# Mutations in a minibinder against a 6-pyruvoyl tetrahydropterin synthase family protein

The target was a 6-pyruvoyl tetrahydropterin synthase family protein from Pseudonocardiaceae.

Target sequence: MSTREIAVRVRFETGHRLPQLAGKCFNLHGHSWQAWISAVGDLNADTVLVDFSRLKGEIQAWVDEHLDHGMMLGASDELADLLAARGVKVYTFGRDRFTHGLPWPTVEAVAELLARLTESVITELTLPLRSVRVVVQETENNQAEVTR

Starting binder, the first reference: MRDRSRYSTVTIAPDGRFAFATLPGLGLEMTFRFRFPDDDSRRKARAFFRRVADVLAEEAAARQ

The predicted pose of the binder on its target:
Amino acid sequence: MSTREIAVRVRFETGHRLPQLAGKCFNLHGHSWQAWISAVGDLNADTVLVDFSRLKGEIQAWVDEHLDHGMMLGASDELADLLAARGVKVYTFGRDRFTHGLPWPTVEAVAELLARLTESVITELTLPLRSVRVVVQETENNQAEVTR
Amino acid sequence: MRDRSRYSTVTIAPDGRFAFATLPGLGLEMTFRFRFPDDDSRRKARAFFRRVADVLAEEAAARQ
Repeated sequence: MSTREIAVRVRFETGHRLPQLAGKCFNLHGHSWQAWISAVGDLNADTVLVDFSRLKGEIQAWVDEHLDHGMMLGASDELADLLAARGVKVYTFGRDRFTHGLPWPTVEAVAELLARLTESVITELTLPLRSVRVVVQETENNQAEVTR
Repeated sequence: MRDRSRYSTVTIAPDGRFAFATLPGLGLEMTFRFRFPDDDSRRKARAFFRRVADVLAEEAAARQ
């Protein structure tokens, strides 16, 4: 029997900015983000739907805790510590978990973060899933993809 | 402090799907666009936007 790539969707409402780029990127932008996170599982396994449900649940719970109703900001962005000190949820790219080598919250960096998170969940729960792919959509017309 | 060019503004569209703030003291704008509001999520998203805008407006005022 065949293996199949099955995707789960997660969503979050989060602001960010990329002040290292010219122009309007200096300003803060908030979006209703969504991500499709896929992996390869054995379709004949009785547990395949449960495994994807567990994956989605863990990823959505993590996103709810760390990203949703918060700000994604680079570690060198002066707003990161300013907002965090005043009780705003901030995820600091280049500093916080899963963001090593990702100094700014670009759509591509968010996709990489979610791919690293997904691989961590698969490993920690010993899920029989592999070949992670993440597509992150920031707006209807702006997205990025990471394949692991 | 009384100059209108230094005054922070906040606008939230009636449907809650778009919000905009100007923060002249920081040379900064904020724009939030929400595609998936339900009633509770929309309320929470507006509250979050307002909180961030208020924090930044206080910082803008402190910098003059």

All complex structures were computed, and the effects on binding were inferred from those models rather than measured.

## Round 1: F34Q

As a result of F34Q, much of the predicted affinity was lost. The phenylalanine, in a binder loop, had rested against target E13. Glutamine instead touched target H31 and hydrogen-bonded to the backbone of H31 and S32, while binder L28 left target F26. The polar bonds apparently could not replace the ring.

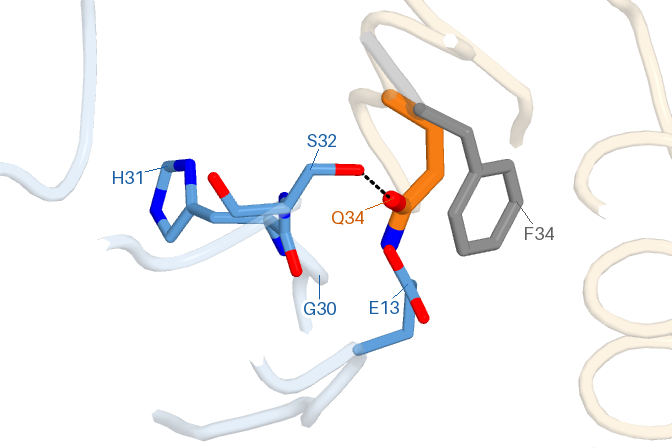
F34Q near target E13, H31 and S32, with the old side chain gray, the new one orange and target residues blue. In every panel, a dashed line is a polar contact in that particular model; the discussion ignores those that don't recur across predictions.

## Round 2: L56M

With L56M, binding was predicted to be far poorer. The leucine, on the binder's helix, had made hydrophobic contact with target L83. The mutant could not be placed reliably on the target, so any explanation is tentative, but branched leucine may fit here better than flexible methionine.

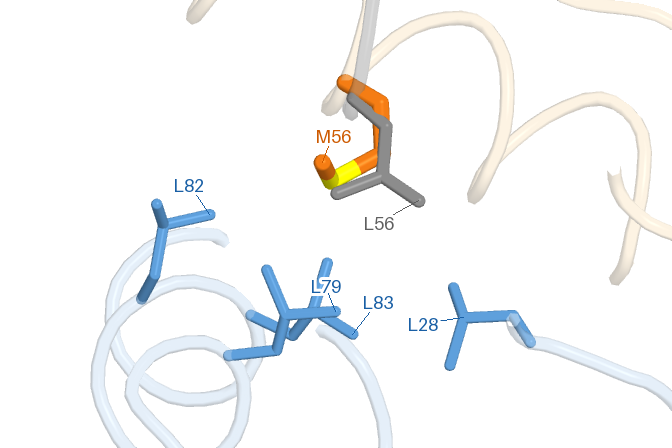
L56M with target L79, L82 and L83.

## Round 3: L28R

With L28R in place, the modelled binder fell far short of the reference. Arginine, on the binder's third strand, still touched target F26 and N27, but neighboring binder E29 lost its hydrogen bonds to target N27 and L28. A long, charged side chain probably disturbed the pairing between the binder and target strands.

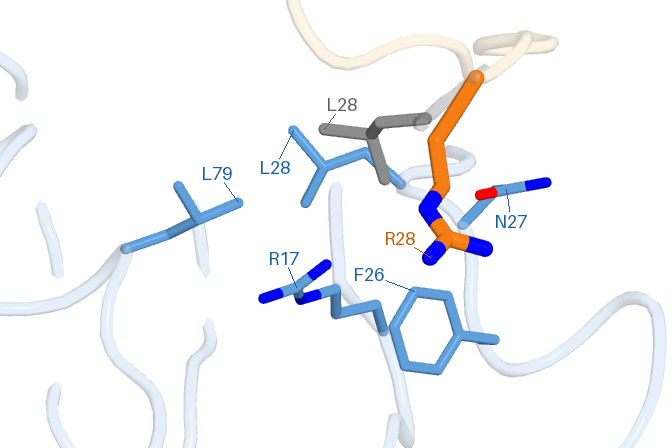
L28R with target R17, F26, N27 and L28.

## Round 4: F48K

F48K cost predicted affinity. From the binder's helix, phenylalanine had covered target H69, G70 and M71, whereas lysine reached only H69. A broad, nonpolar ring seems better suited than a narrow, charged chain to the surface formed by glycine and methionine.

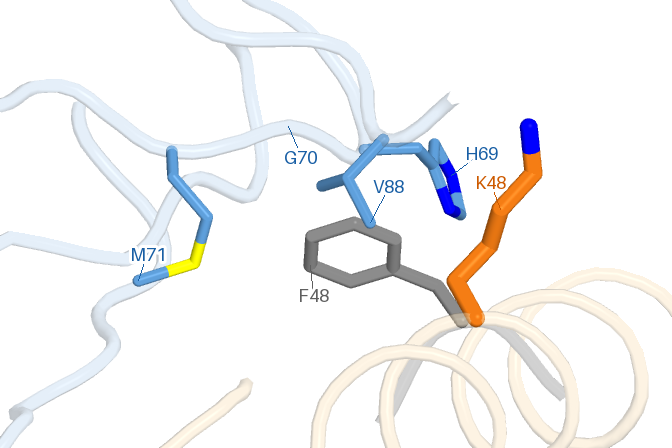
F48K with target H69, G70, M71 and V88.

## Round 5: K44M

Binding with K44M was expected to be comparable to that of the reference. Both side chains lay against target H69 from the binder's helix, suggesting that this contact needed an extended chain more than a charge. The mutation was not carried forward.

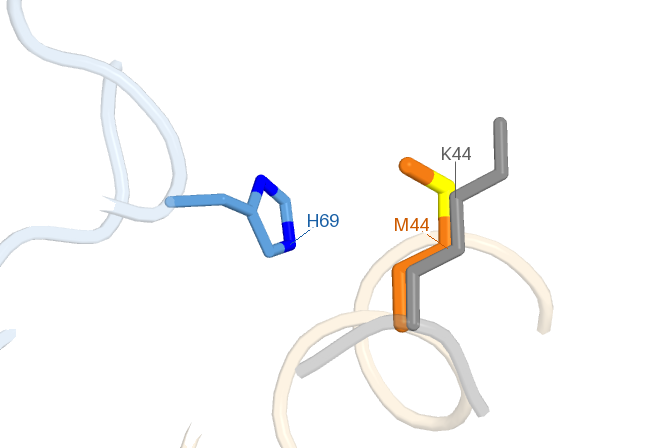
K44M beside target H69.

## Round 6: E59M

The E59M binder greatly underperformed the reference in the predictions. The glutamate, on the binder's helix, had touched target L82 and formed a salt bridge with target R86. Methionine preserved the L82 contact but could not pair with arginine, the likely cause of the drop.

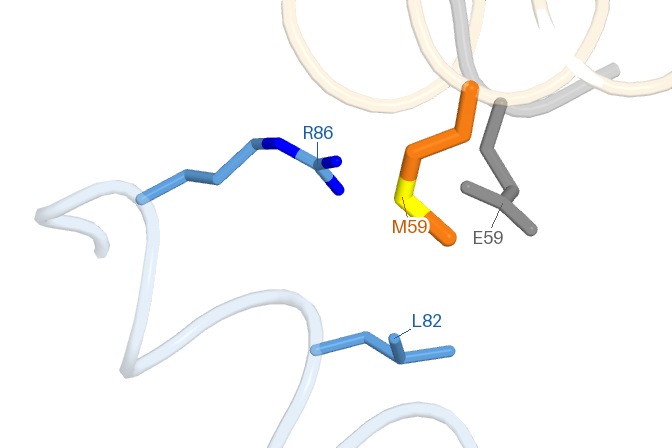
E59M with target L82 and R86.

## Round 7: G27I

G27I led to a large loss of predicted affinity. The glycine, on the binder's third strand, had only grazed target F26 and N27, and isoleucine made no lasting contact. Binder E29 lost its backbone bond to target L28, and binder V52 left target V88. Glycine may permit a backbone shape that branched isoleucine resists.

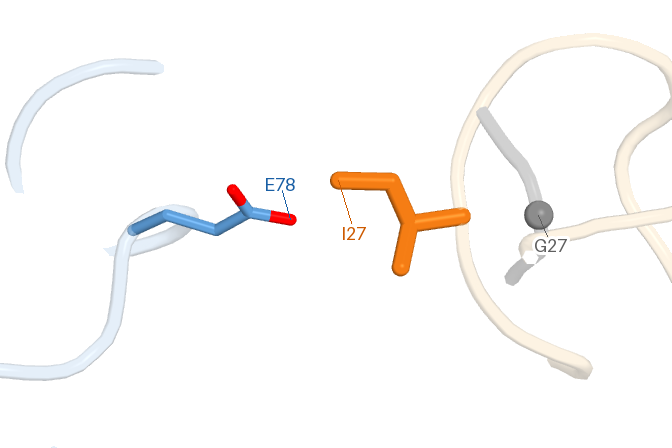
G27I near target E78, with the old binder superimposed on the new pose.

## Round 8: E59F

With E59F, binding was likely to be much poorer. Phenylalanine kept the contact with target L82 but gave up the salt bridge to target R86, and binder R63 also lost its bridge to target E78. Together with E59M, this suggested that hydrophobic bulk could not substitute for the negative charge.

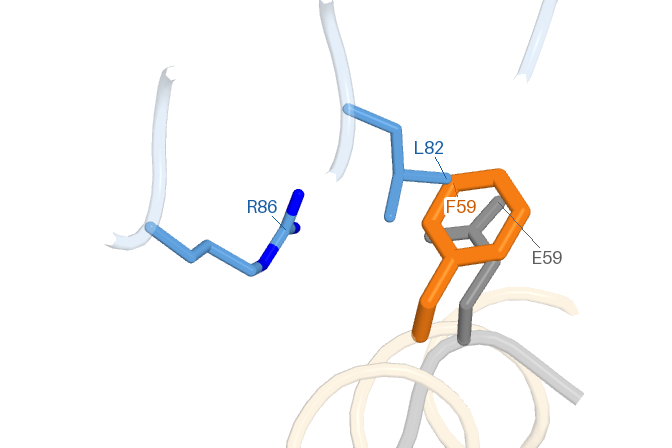
E59F with target L82 and R86.

## Round 9: F34D

Carrying F34D, the binder was computed to trail the reference by a wide margin. Aspartate traded the ring's contact with target E13 for hydrogen bonds to target H31 and the S32 backbone. Binder L28 again left target F26, and binder F32 left target H29. As with glutamine, new hydrogen bonds did not appear to compensate for the ring.

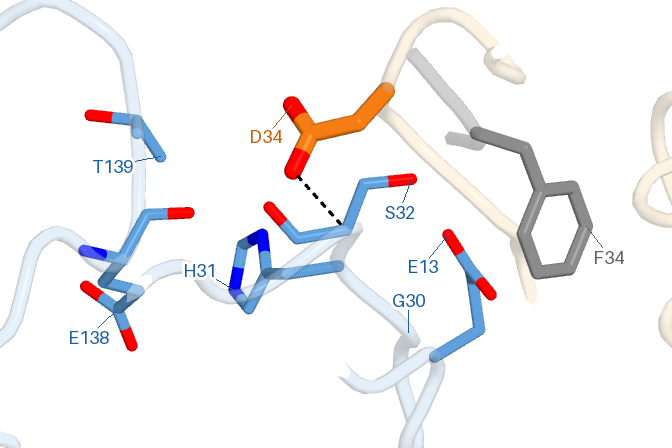
F34D with target E13, H31, S32 and E138.

## Round 10: L23A

As a result of L23A, predicted affinity fell. Neither side chain, on the binder's second strand, made a persistent target contact. However, binder K44 left target H69 and binder V52 left target V88, although other contacts formed. Leucine may help position the helix from within the binder.

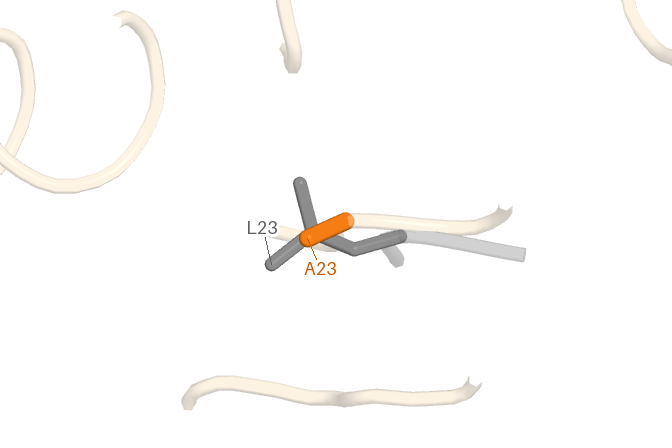
L23A, with no target residue close enough to be drawn.

## Round 11: T31I

Binding was predicted to be better with T31I, and this mutant became the reference. The position, on the binder's third strand, kept its backbone hydrogen bonds to target L28 and G30, and isoleucine added contact with target H29. Binder F32 and V52 also reached target M71. Isoleucine shares threonine's strand-favoring branched shape, and its larger nonpolar surface plausibly improved the fit.

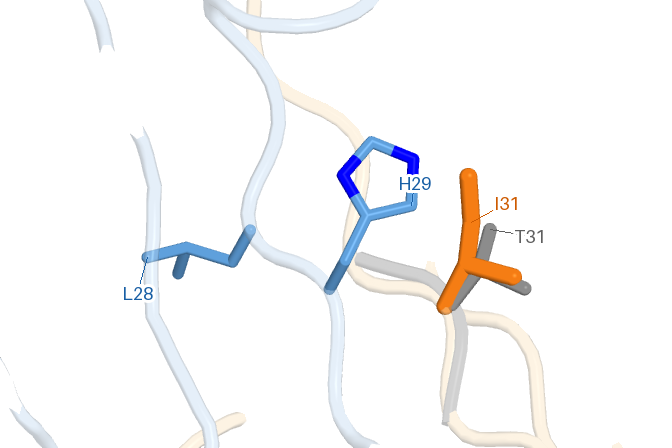
T31I with target L28 and H29.

## Round 12: R33S

With R33S added, the modelled binder performed far below the T31I reference. The backbone bond from this strand position to target G30 survived, but binder F32 lost target G15 and M71, and binder V52 lost target V88. Arginine had bonded only through its backbone, so its side chain may have mattered indirectly.

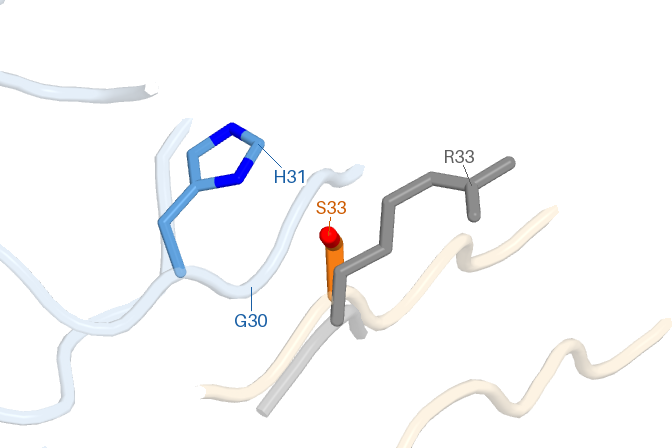
R33S with target G30 and H31.

## Round 13: R33E

R33E reduced predicted affinity, though less severely than R33S. Glutamate retained the backbone bond to target G30 and added one to S32, but binder F32 left target G15 and binder V52 left target M71. Charge alone was an unlikely explanation, since neutral serine had fared worse.

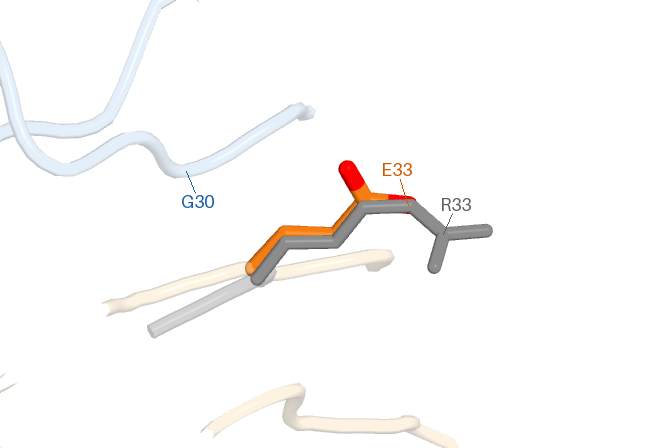
R33E beside target G30.

## Round 14: F32V

With F32V, binding was expected to be far poorer. From the binder's third strand, the ring had spanned target G15, H29, G30 and M71. The mutant yielded no dependable bound arrangement, leaving its contacts uncertain. Valine was probably too short to cover this glycine-rich surface.

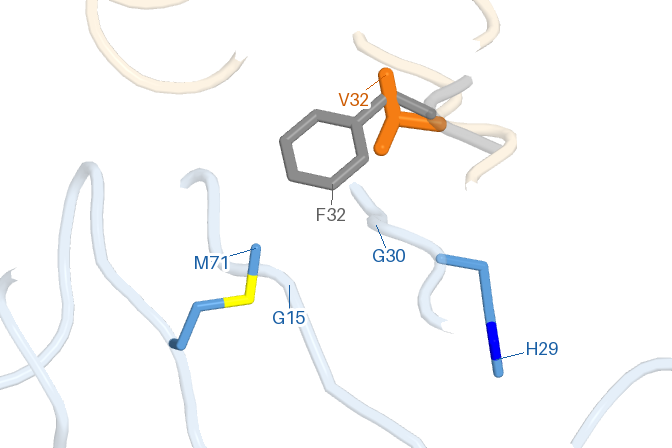
F32V with target G15, H29, G30 and M71.

## Round 15: F36L

The F36L binder underperformed the reference in the predictions. In the binder's loop, phenylalanine had touched target E13 and S32, and leucine kept only E13. Binder F34 gained contact with target E13, G30 and H31, but on the helix, binder K44 lost target H69 and V52 lost target M71. Those losses may have outweighed the gains.

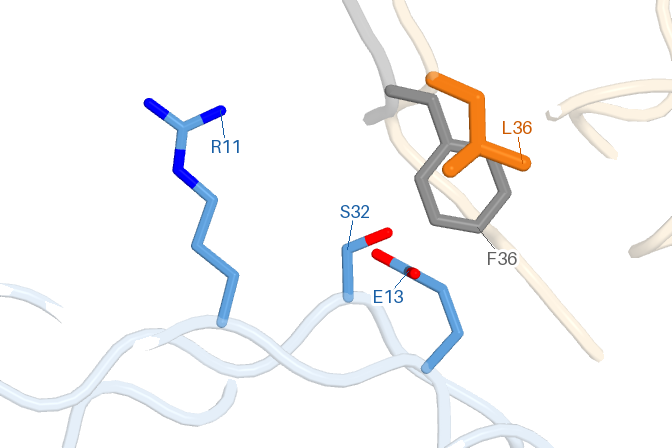
F36L with target R11, E13 and S32.

## Round 16: F36T

As a result of F36T, predicted affinity was gained, and T31I + F36T became the reference. Threonine gave up the ring's contacts with target E13 and S32 and formed no stable ones of its own. Instead, binder F34 settled against target E13 and T14, and binder F32 reached target L28. A small polar residue may have let the neighboring rings seat better, without the disturbance to the helix seen with leucine.

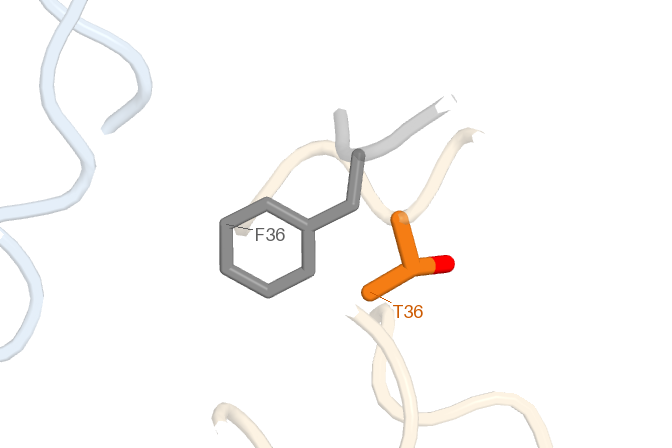
F36T, with the old binder superimposed on the new pose and no target residue close enough to be drawn.

## Round 17: R33D

Binding with R33D was likely to be poorer than with T31I + F36T. The backbone bond to target G30 again held, but binder F34 left target H69. Binder R35 moved away from target R11, ending both a contact and a like-charge pairing. The contacts did not clearly explain why arginine outperformed every replacement tried.

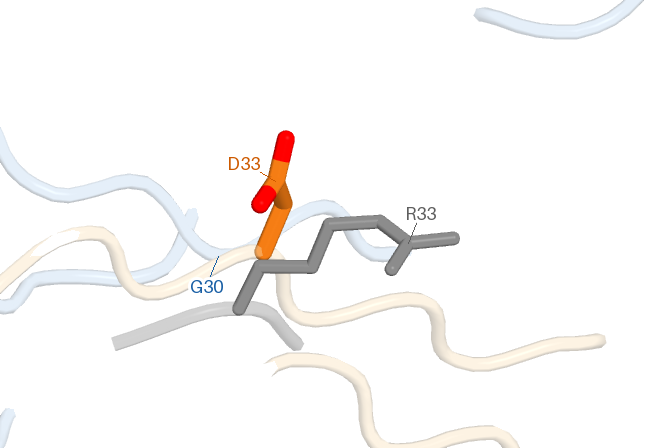
R33D beside target G30.

## Round 18: A45M

With A45M in place, the binder was predicted to fall well behind the reference, a large loss. Alanine, on the binder's helix, had just brushed target H69. Methionine pressed against both H69 and E13, while binder F34 lost target T14 and H69. Although the helix gained other contacts, the longer side chain seemingly crowded F34.

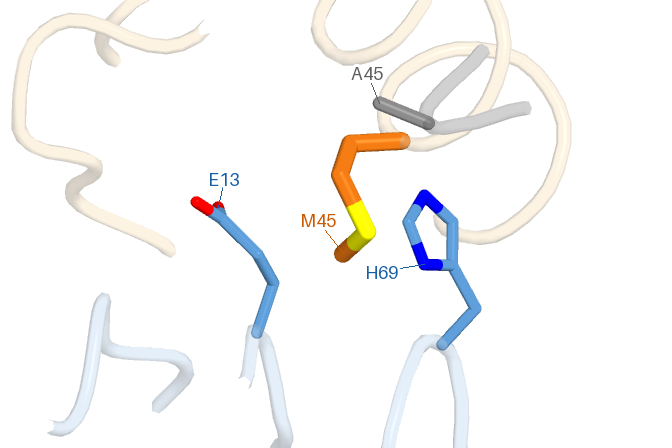
A45M with target E13 and H69.

## Round 19: F34L

F34L sharply lowered predicted affinity. In the reference, the ring had touched target E13, T14, G30, H31 and H69. Leucine held none of these, and binder F32 lost target L28, H29 and M71. Hydrophobicity alone therefore seemed insufficient, and all the replacements at position 34 pointed to a need for the large, flat ring.

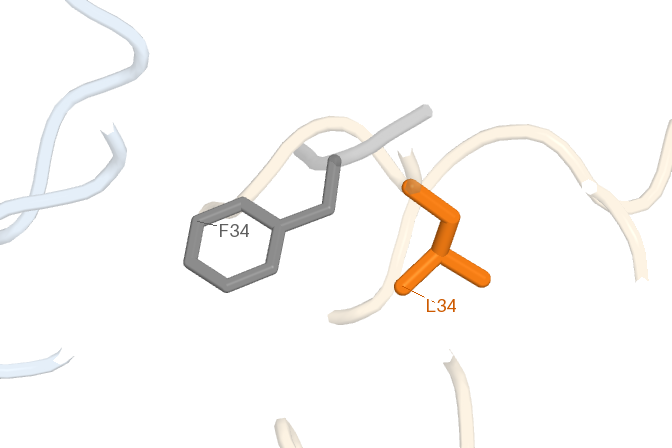
F34L, with the old binder superimposed on the new pose and no target residue close enough to be drawn.

## Final design

The best design was T31I + F36T. Its interface was modelled with confidence, and it was predicted to bind far better than the starting binder. The contact between binder I31 and target H29 was absent from this model, so its role remained uncertain.

Final sequence: MRDRSRYSTVTIAPDGRFAFATLPGLGLEMIFRFRTPDDDSRRKARAFFRRVADVLAEEAAARQ

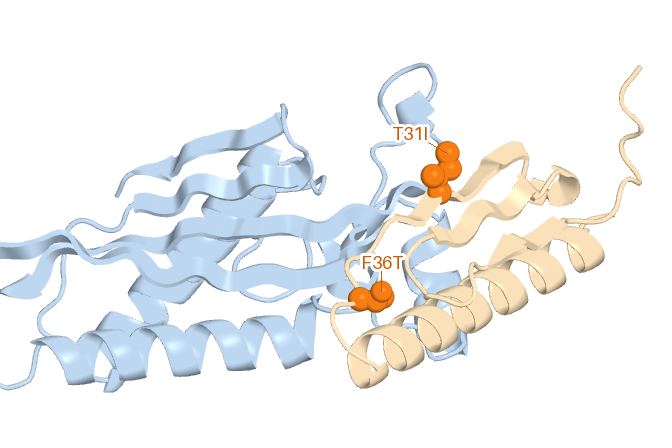
The final complex, with the target pale blue, the binder pale orange and the side chains changed by T31I + F36T as orange spheres.

## What the predictions favored

The predictions favored a binder strand paired through its backbone, at E29, I31 and R33, with target L28 and G30. Along this strand, the preferred residues were glycine at 27, leucine at 28, isoleucine at 31 and arginine at 33. Aromatic rings appeared to carry much of the interface: binder F32 against target G15, H29, G30 and M71, binder F34 against target E13 to T14 and H31, and binder F48 against target H69 to M71.

On the binder's helix, the models favored leucine at 56 against target L83 and glutamate at 59 opposite target R86, while position 44 accepted lysine or methionine. Near F34, small residues were preferred, with threonine at 36 and alanine at 45. Changes to avoid included replacing the rings at 32, 34 or 48, removing the charge at 59, adding bulk at 27 or 45, and trimming binder L23, even though it made no steady contact with the target.